# Side-chain swaps in a nanobody against an Mrr domain protein

The nanobody covers a surface built from strands and an adjoining helix on its target, a restriction endonuclease type IV Mrr domain-containing protein from unclassified Candidatus Bathyarchaeota.

Target sequence: MRPTGGQGIRHTLYELVSTYFRQRGYQIEEDPLLEGNSGIPHKFHLLIKKGNQQHLVKVLDWKRTVGVNMVINMDRASADVGFHNPIMTSEKFSGHAKAYANRRGVKLLTKLEIIRGLG

Starting nanobody: QVQLQESGGGLVQAGGSLRLTCALSERLSDDYVLGWFRQPPGKEREFVASLWLDDGRTHYTDSVKGRFTISRDNAENTLYLQMNSLKTEDTAVYYCAAWLEFGSDSAEPYFYWGQGTQVTVSS

Folding the sequences together gives this model.
């Protein structure tokens, strides 16, 4: 079940991220659950598609800094289900997380970047 | 850190039922996935069922769908596997597991495993 922000006029990070990619022409599959080559199932928030590009997205709607271990696990989970260049979104990421993501081709988007991209 | 202990295995006739129980030594955060794996004789350990703590969603390997049900008791740190309509092919050592789908910022273990409980289904 995806996060909801049904009270008030504020949007959840999930809603902002979904709008962000939809505006950029991606087709979105919500809440994908995919069996990995390891035999372990993995759950993600979005699978976004545009042309030949397919990216798994994880939305971490919390205030704490996302560290490198979470990015490593996203990288591994995406690879296990056969996808490349996964995307993680959250409030903020540590320097070690950013360095790993850059080296491995994991795209990190902060909430601020998402909001600015919406206009 | 967390310890997992399975119980409820045994010998059962084909078509019968068993309920496996996994006691966890402490409450795990909603970041965890709980699940069951099994190792049939002479084969690799394989996934059976999982339950995501954050939203309660479940997943089953195809061979057990409709026959097995994973569930938990929120108050008692206990995971269950109800196994109905058992077949000889379900004979295996069953393992309870807990893991982080996405790791924490610490060096926390990725998987916790129980020691296993034998299920034998006779024809």
């Amino acid at each position: 079940m995806r996060p909801t922000g049904g009270q008030g006029i504020r949007h959840t990070l999930y809603e902002l991220v979904s709008t962000y990619f939809r505006q950029r022409g991606y087709q979105i599959e919500e809440d994908p659950l995919l069996e990995g080559n390891s035999g372990i199932p993995h759950k993600f928030h979005l699978l976004i598609k545009k042309g030949n590009q397919q990216h798994l997205v994880k939305v971490l709607d919390w205030k704490r800094t996302v560290g490198v271990n979470m990015v490593i696990n996203m990288d591994r989970a995406s690879a296990d289900v056969g996808f490349h260049n996964p995307i993680m979104t959250s409030e903020k990421f540590s320097g070690h997380a950013k360095a790993y993501a850059n080296r491995r081709g994991v795209k990190l988007l902060t909430k601020l970047e998402i909001i600015r991209g919406l206009g | 850190q967390v310890q997992l202990q399975e119980s409820g295995g045994g010998l059962v006739q084909a078509g019968g039922s068993l309920r496996l129980t996994c006691a966890l030594s402490e409450r795990l955060s909603d970041d965890y996935v709980l699940g069951w794996f099994r190792q049939p004789p002479g084969k690799e350990r394989e996934f059976v069922a999982s339950l995501w703590l954050d939203d309660g969603r479940t997943h089953y390997t195809d061979s057990v769908k409709g026959r097995f049900t994973i569930s938990r008791d929120n108050a008692e740190n206990t995971l269950y596997l109800q196994m109905n309509s058992l077949k000889t092919e379900d004979t295996a050592v069953y393992y309870c597991a807990a893991w982080l789908e996405f790791g924490s910022d610490s060096a926390e273990p990725y998987f916790y495993w129980g020691q296993g409980t034998q299920v034998t289904v006779s024809s």

The binder's CDR2 loop lies over target Leu33, Pro41 and Lys43, its framework meets target Ile40 and Pro41, and its CDR3 loop reaches the helix bearing target Asn69 and Asn73. Numbering is sequential along each chain and follows no antibody scheme. All structures and binding changes are a model's predictions for each variant's interface, not measurements. Each design is made from, and compared with, the best so far, called the working design.

## Asp55Val, Arg57His and Tyr110His

These swaps, two in CDR2 and one in CDR3, are predicted to weaken binding greatly. Originally, Asp55 forms a salt bridge with target Lys43, Arg57 hydrogen-bonds to the backbone of target Asp31, and Tyr110 rests against target Asn73. Valine cannot keep the charge pair, a plausible cost, but the variant has no reliable pose and the three effects cannot be separated. The starting nanobody remains the working design.

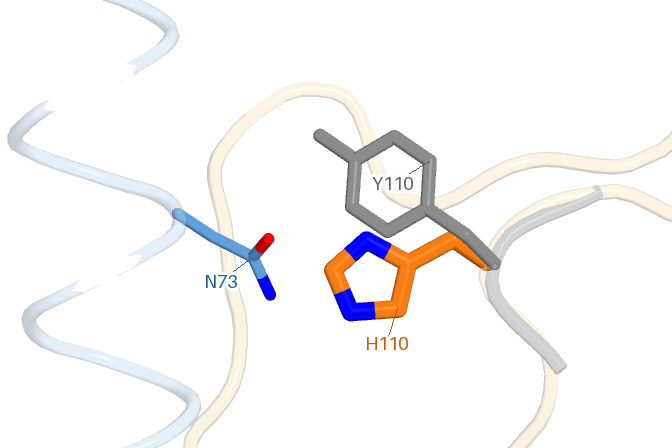
Tyr110His beside target Asn73, overlaid on the earlier pose, with the old side chain gray, the new one orange and the target blue. Each close-up shows one of several predicted models, with close polar atoms joined by dashes; the description keeps to bonds found in a majority of the models.

## Ser50Lys and His59Arg

This CDR2 pair comes out far behind in the prediction and is dropped. Ser50 only grazes target Pro41, while His59 lies against target Leu33 and Pro41. Two long, positive side chains may suit this nonpolar patch poorly, although the variant cannot be placed with confidence.

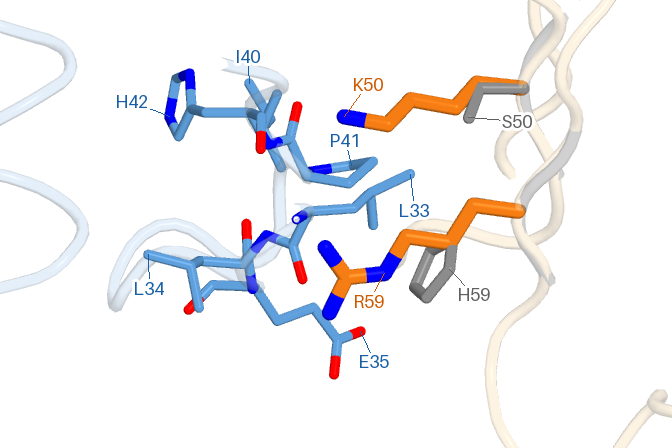
His59Arg and Ser50Lys, overlaid on the earlier pose, near target Leu33, Glu35 and Pro41.

## Asp54Ile and Asp55Gly

With these CDR2 swaps, the modelled interaction gets much weaker. Both aspartates form salt bridges with target Lys43, and neither replacement carries a charge. No dependable pose emerges, but the loss of the lysine's acidic partners is a likely cause. Both aspartates stay.

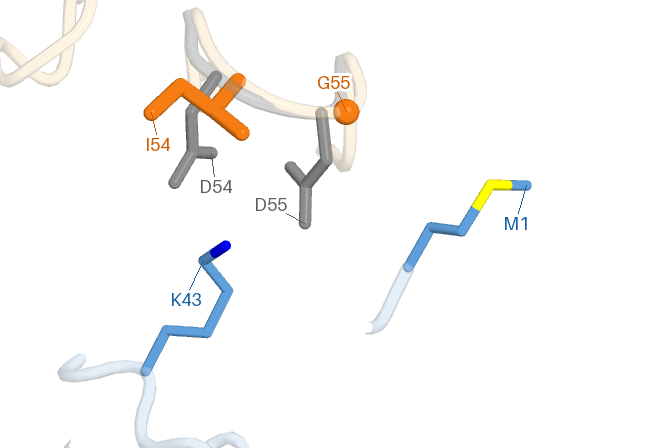
Asp54Ile and Asp55Gly, overlaid on the earlier pose, with target Met1 and Lys43.

## His59Tyr, Ser104Glu and Glu108Gly

This design comes out ahead in the prediction and becomes the working design. In CDR2, Tyr59 keeps the histidine's contacts with target Leu33 and Pro41, and its greater reach adds packing and a hydrogen bond to target Glu35.

In CDR3, Ser104 only skims the helix, whereas Glu104 forms a salt bridge with target Arg64, lies against target Met70 and makes a backbone hydrogen bond to target Asn69. Gly108 bonds through its backbone to target Asn73, where the glutamate had no lasting contact. Elsewhere, binder Glu101 and Gly103 gain backbone bonds to that asparagine, Glu101 trades packing against target Lys43 for a hydrogen bond to target His42, and framework Phe37 leaves target Ile40. The added polar contacts probably explain the gain, though no single swap can be credited.

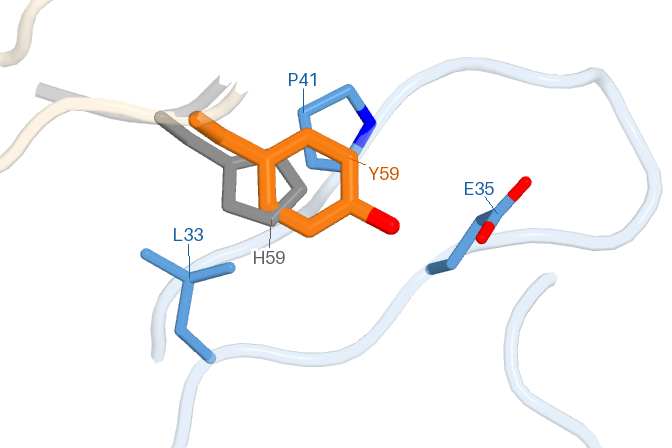
His59Tyr with target Leu33, Glu35 and Pro41.

## Leu28Thr and Gly103Pro

Together, these swaps are predicted to strengthen binding, and both carry forward. Position 28, in CDR1, has no stable contact before or after. In CDR3, Pro103 retains the glycine's backbone hydrogen bond to target Asn73. Binder Phe37 regains target Ile40 and Phe102 reaches target Ala77, while Glu101 loses its backbone bond to target Asn73. Proline restricts backbone motion and may steady the loop, but the swapped residues' own contacts do not explain the gain.

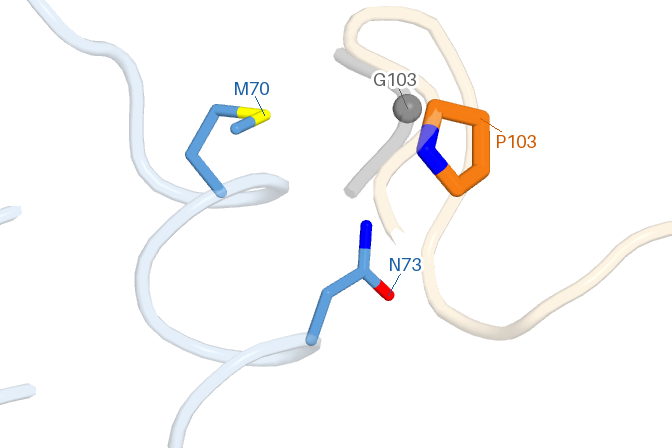
Gly103Pro with target Met70 and Asn73.

## Phe102Tyr and Pro103Ala

The modelled interaction becomes far weaker with this CDR3 pair, which is discarded. Phe102 nestles among target Lys58, Met70, Asn73, Met74 and Ala77, and the backbone of Pro103 bonds to target Asn73. A hydroxyl may be hard to accommodate in this partly nonpolar site, and alanine may loosen the loop, but there is no trustworthy pose to confirm either idea.

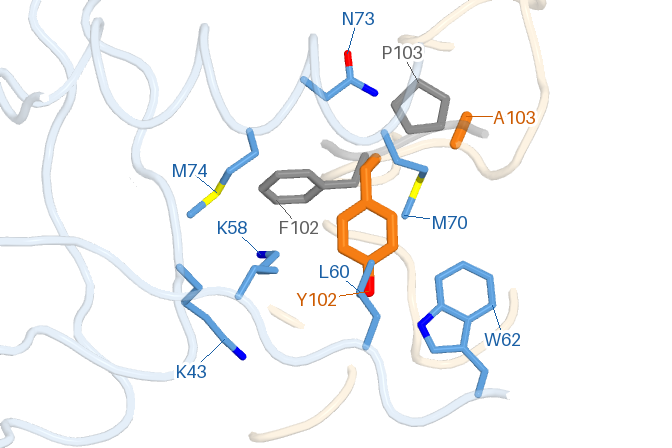
Phe102Tyr and Pro103Ala among target Lys58, Met70, Asn73 and Met74.

## Pro103Gly and Gly108Glu

Restoring these two original CDR3 residues puts the design far behind in the prediction. Both positions lose their backbone hydrogen bonds to target Asn73 and merely brush the target. Binder Glu104 also loses its bond to target Asn69, and Phe102 slips off target Ala77. Gly103 did bond to the asparagine when paired earlier with Gly108, which suggests that glycine at 108 helps the loop settle on the helix. Pro103 and Gly108 stay.

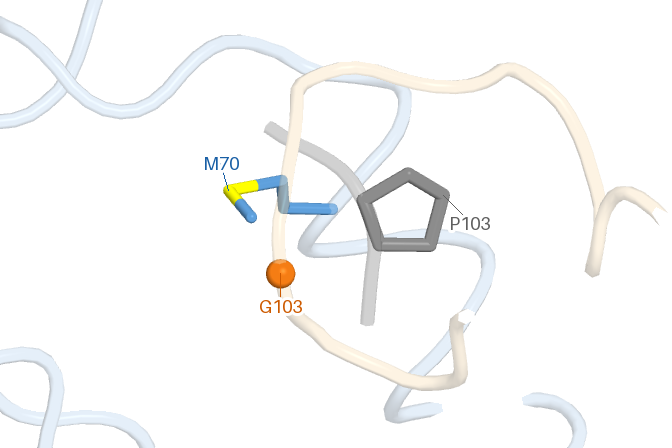
Pro103Gly near target Met70, with the old binder overlaid on the new pose.

## Glu101His and Phe111Tyr

These CDR3 swaps are predicted to weaken binding sharply and are not kept. Glu101 hydrogen-bonds to target His42, and Phe111 leans on target Ile40. Histidine may fail to reproduce that bond, and tyrosine adds polarity at a hydrophobic contact. With no reliable pose, either could be responsible.

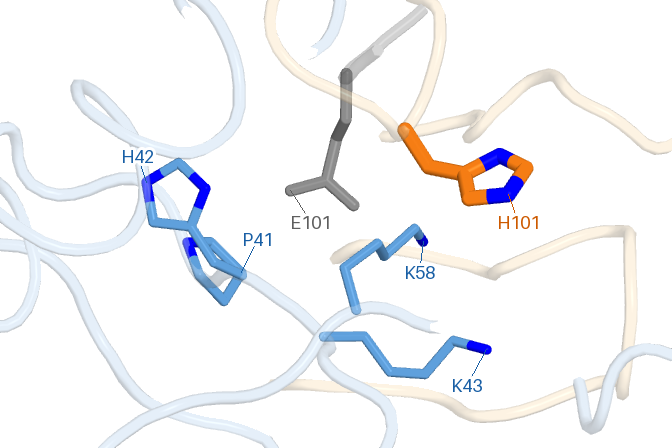
Glu101His, overlaid on the earlier pose, near target His42, Lys43 and Lys58.

## Tyr59Lys and Glu104Ile

This design falls far behind in the prediction, leaving the working design unchanged. Lysine removes the CDR2 ring that covers target Leu33 and Pro41, along with the hydroxyl suited to bonding with target Glu35. In CDR3, isoleucine cannot form Glu104's salt bridge with target Arg64. Either loss could matter, though the variant's placement is uncertain.

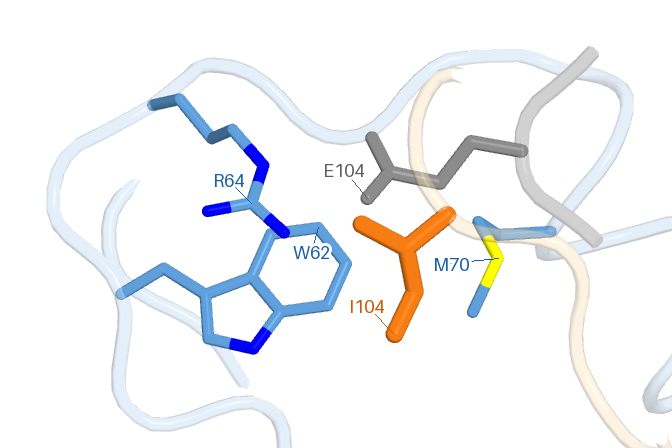
Glu104Ile, overlaid on the earlier pose, with target Trp62, Arg64 and Met70.

## Asp54Asn and Ala107Leu

A much weaker modelled interaction follows from these swaps, and neither is retained. In CDR2, Asn54 makes a hydrogen bond to target Lys43 in place of a salt bridge, and it lacks the aspartate's contacts with target Met1. In CDR3, Leu107 still touches target Ile72 and adds target Asn69, but loses alanine's backbone bond to target Arg76. The binder also shifts, perhaps because of the added bulk or the missing charge.

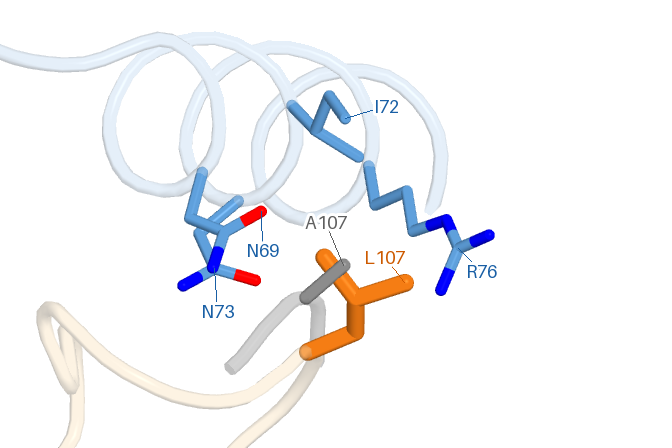
Ala107Leu with target Asn69, Ile72, Asn73 and Arg76.

## Phe102Leu and Ser106Glu

The prediction places this CDR3 pair far behind, and it is set aside. Leucine lacks the broad ring that Phe102 lays against target Met70, Met74 and their neighbors. Glutamate adds length and charge where the backbone of Ser106 bonds to target Asn73. Both could disturb the fit to the helix, but no credible pose shows how.

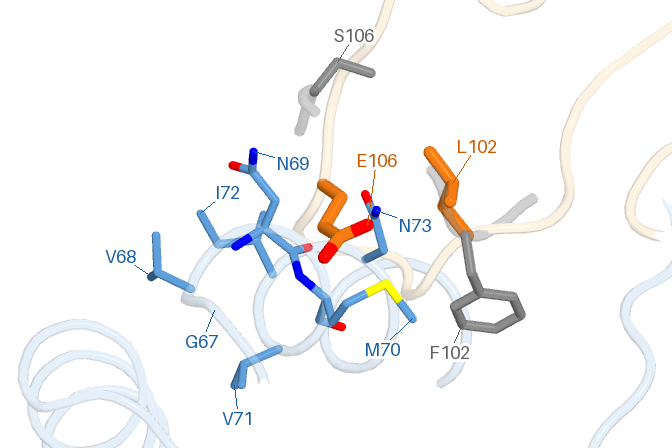
Phe102Leu and Ser106Glu, overlaid on the earlier pose, near target Asn69, Met70 and Asn73.

## Tyr59His, Glu101Val and Pro103Asn

Binding is predicted to weaken greatly with these three swaps, so none carries forward. His59 restores the CDR2 residue that earlier made no bond to target Glu35. In CDR3, valine's side chain cannot hydrogen-bond to target His42, and asparagine lifts proline's constraint beside target Asn73. The pose is unresolved, as is each swap's share of the loss.

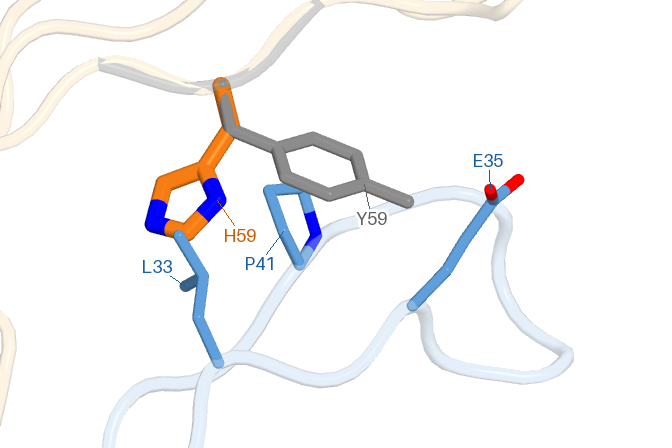
Tyr59His, overlaid on the earlier pose, with target Leu33, Glu35 and Pro41.

## Trp52Phe and Gly56Asp

With these CDR2 swaps, the modelled interaction gets stronger, and both enter the working design. Phe52 covers target Leu33, Pro41 and Lys43 just as tryptophan does, and position 56 has no persistent contact as either residue. The contacts therefore leave the gain unexplained. The smaller ring may fit more easily, or a more acidic loop may better complement target Lys43.

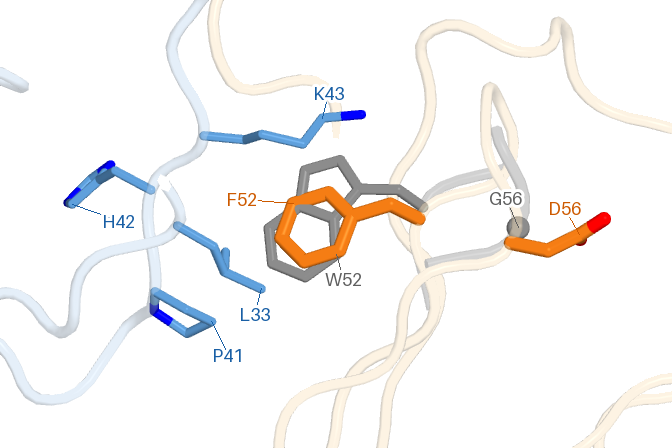
Trp52Phe and Gly56Asp with target Leu33, Pro41, His42 and Lys43.

## Arg57Glu and Ala107Thr

This design comes out far behind in the prediction and is dropped. In CDR2, Glu57 stays against target Leu33 and gains a salt bridge with target Lys43, but gives up arginine's hydrogen bond to the backbone of target Asp31. In CDR3, Thr107 still meets target Ile72 and bonds to target Arg76, though no longer through its backbone. The new salt bridge apparently cannot make up for what is displaced.

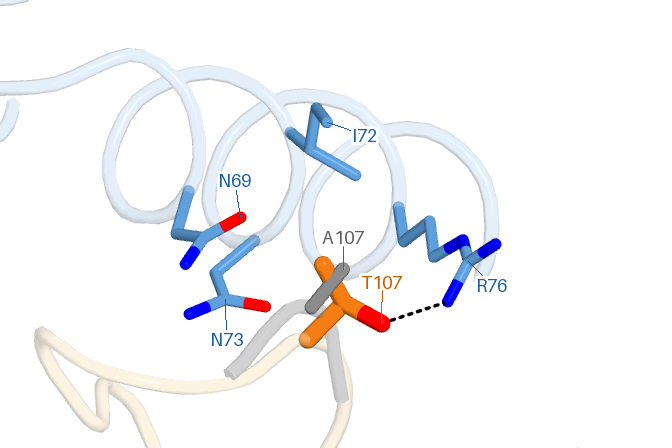
Ala107Thr with target Asn69, Ile72, Asn73 and Arg76.

## Ser50Gly and Arg57Tyr

These CDR2 swaps are predicted to weaken binding by a wide margin, and the working design stands. Gly50 loses serine's light touch on target Pro41. Tyr57 keeps contact with target Leu33 but not the bond to target Asp31, and binder Tyr59 parts from target Glu35. Both glutamate and tyrosine at 57 forfeit the Asp31 bond, suggesting that it matters, although Arg57 is never swapped alone.

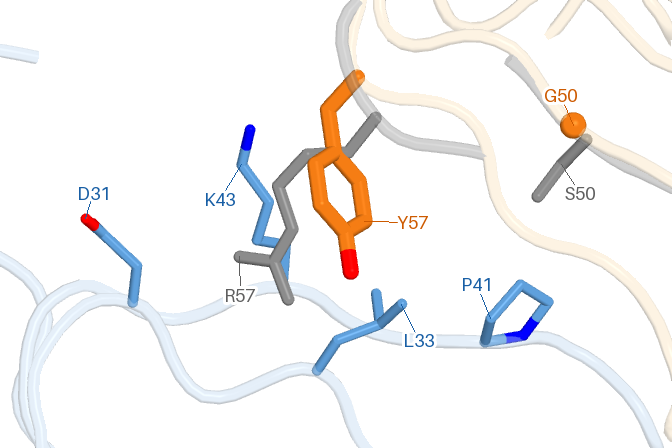
Arg57Tyr and Ser50Gly with target Asp31, Leu33, Pro41 and Lys43.

## Phe52Leu, Phe102Tyr and Ser106Thr

The modelled interaction gets far weaker here, and the swaps are discarded. In CDR2, Leu52 keeps target Leu33 and Lys43 but loses Pro41. In CDR3, Tyr102 bonds to the backbone of target Lys43 and touches target Ala77 instead of Met74, while Thr106 preserves the backbone bond to target Asn73. Binder Arg57 moves from target Leu33 onto Asp31, close to the like charge of target Lys43. Poorer nonpolar packing and this repulsion may both contribute.

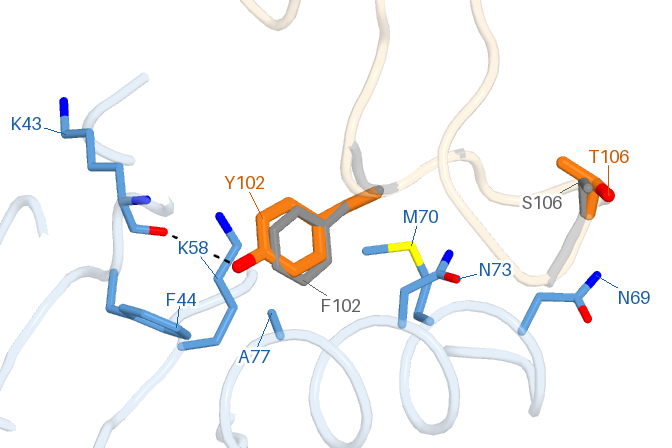
Phe102Tyr and Ser106Thr among target Lys43, Lys58, Met70, Asn73 and Ala77.

## The final design and what the target asks of a binder

The best design overall carries Leu28Thr, Trp52Phe, Gly56Asp, His59Tyr, Gly103Pro, Ser104Glu and Glu108Gly. It comes out far ahead of the starting nanobody in the prediction, with a confidently modelled interface.

Final nanobody: QVQLQESGGGLVQAGGSLRLTCALSERTSDDYVLGWFRQPPGKEREFVASLFLDDDRTYYTDSVKGRFTISRDNAENTLYLQMNSLKTEDTAVYYCAAWLEFPEDSAGPYFYWGQGTQVTVSS

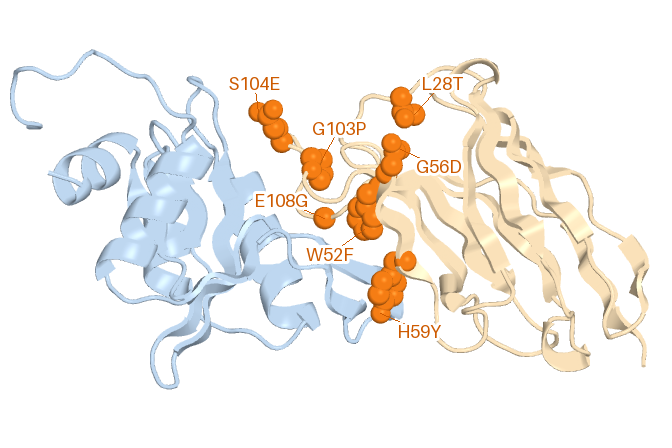
The final complex, with the target pale blue, the binder pale orange and side chains that differ from the start shown as orange spheres.

On the strands, the predictions favor aromatic binder residues: Phe47, Phe52 and Tyr59 around target Pro41, with Tyr59 also bonding to target Glu35, and Phe37, Trp99 and Phe111 against target Ile40. Alongside these, they favor acidic side chains at binder positions 54 and 55 for target Lys43, and Arg57 for the backbone of target Asp31.

In CDR3, they favor Glu101 for target His42, Phe102 against target Met70 and Met74, and Glu104 for target Arg64. The compact Pro103, Ser106, Ala107 and Gly108 appear to let the binder's backbone bond to target Asn73 and Arg76.

Because the swaps always come in groups, these preferences are inferences. The predictions argue against removing the acidic partners of target Lys43 and Arg64, replacing Arg57, putting positive side chains at binder positions 50 and 59, exchanging Phe52 or Phe102 for leucine, adding a hydroxyl to Phe102, and enlarging binder residues 106 to 108.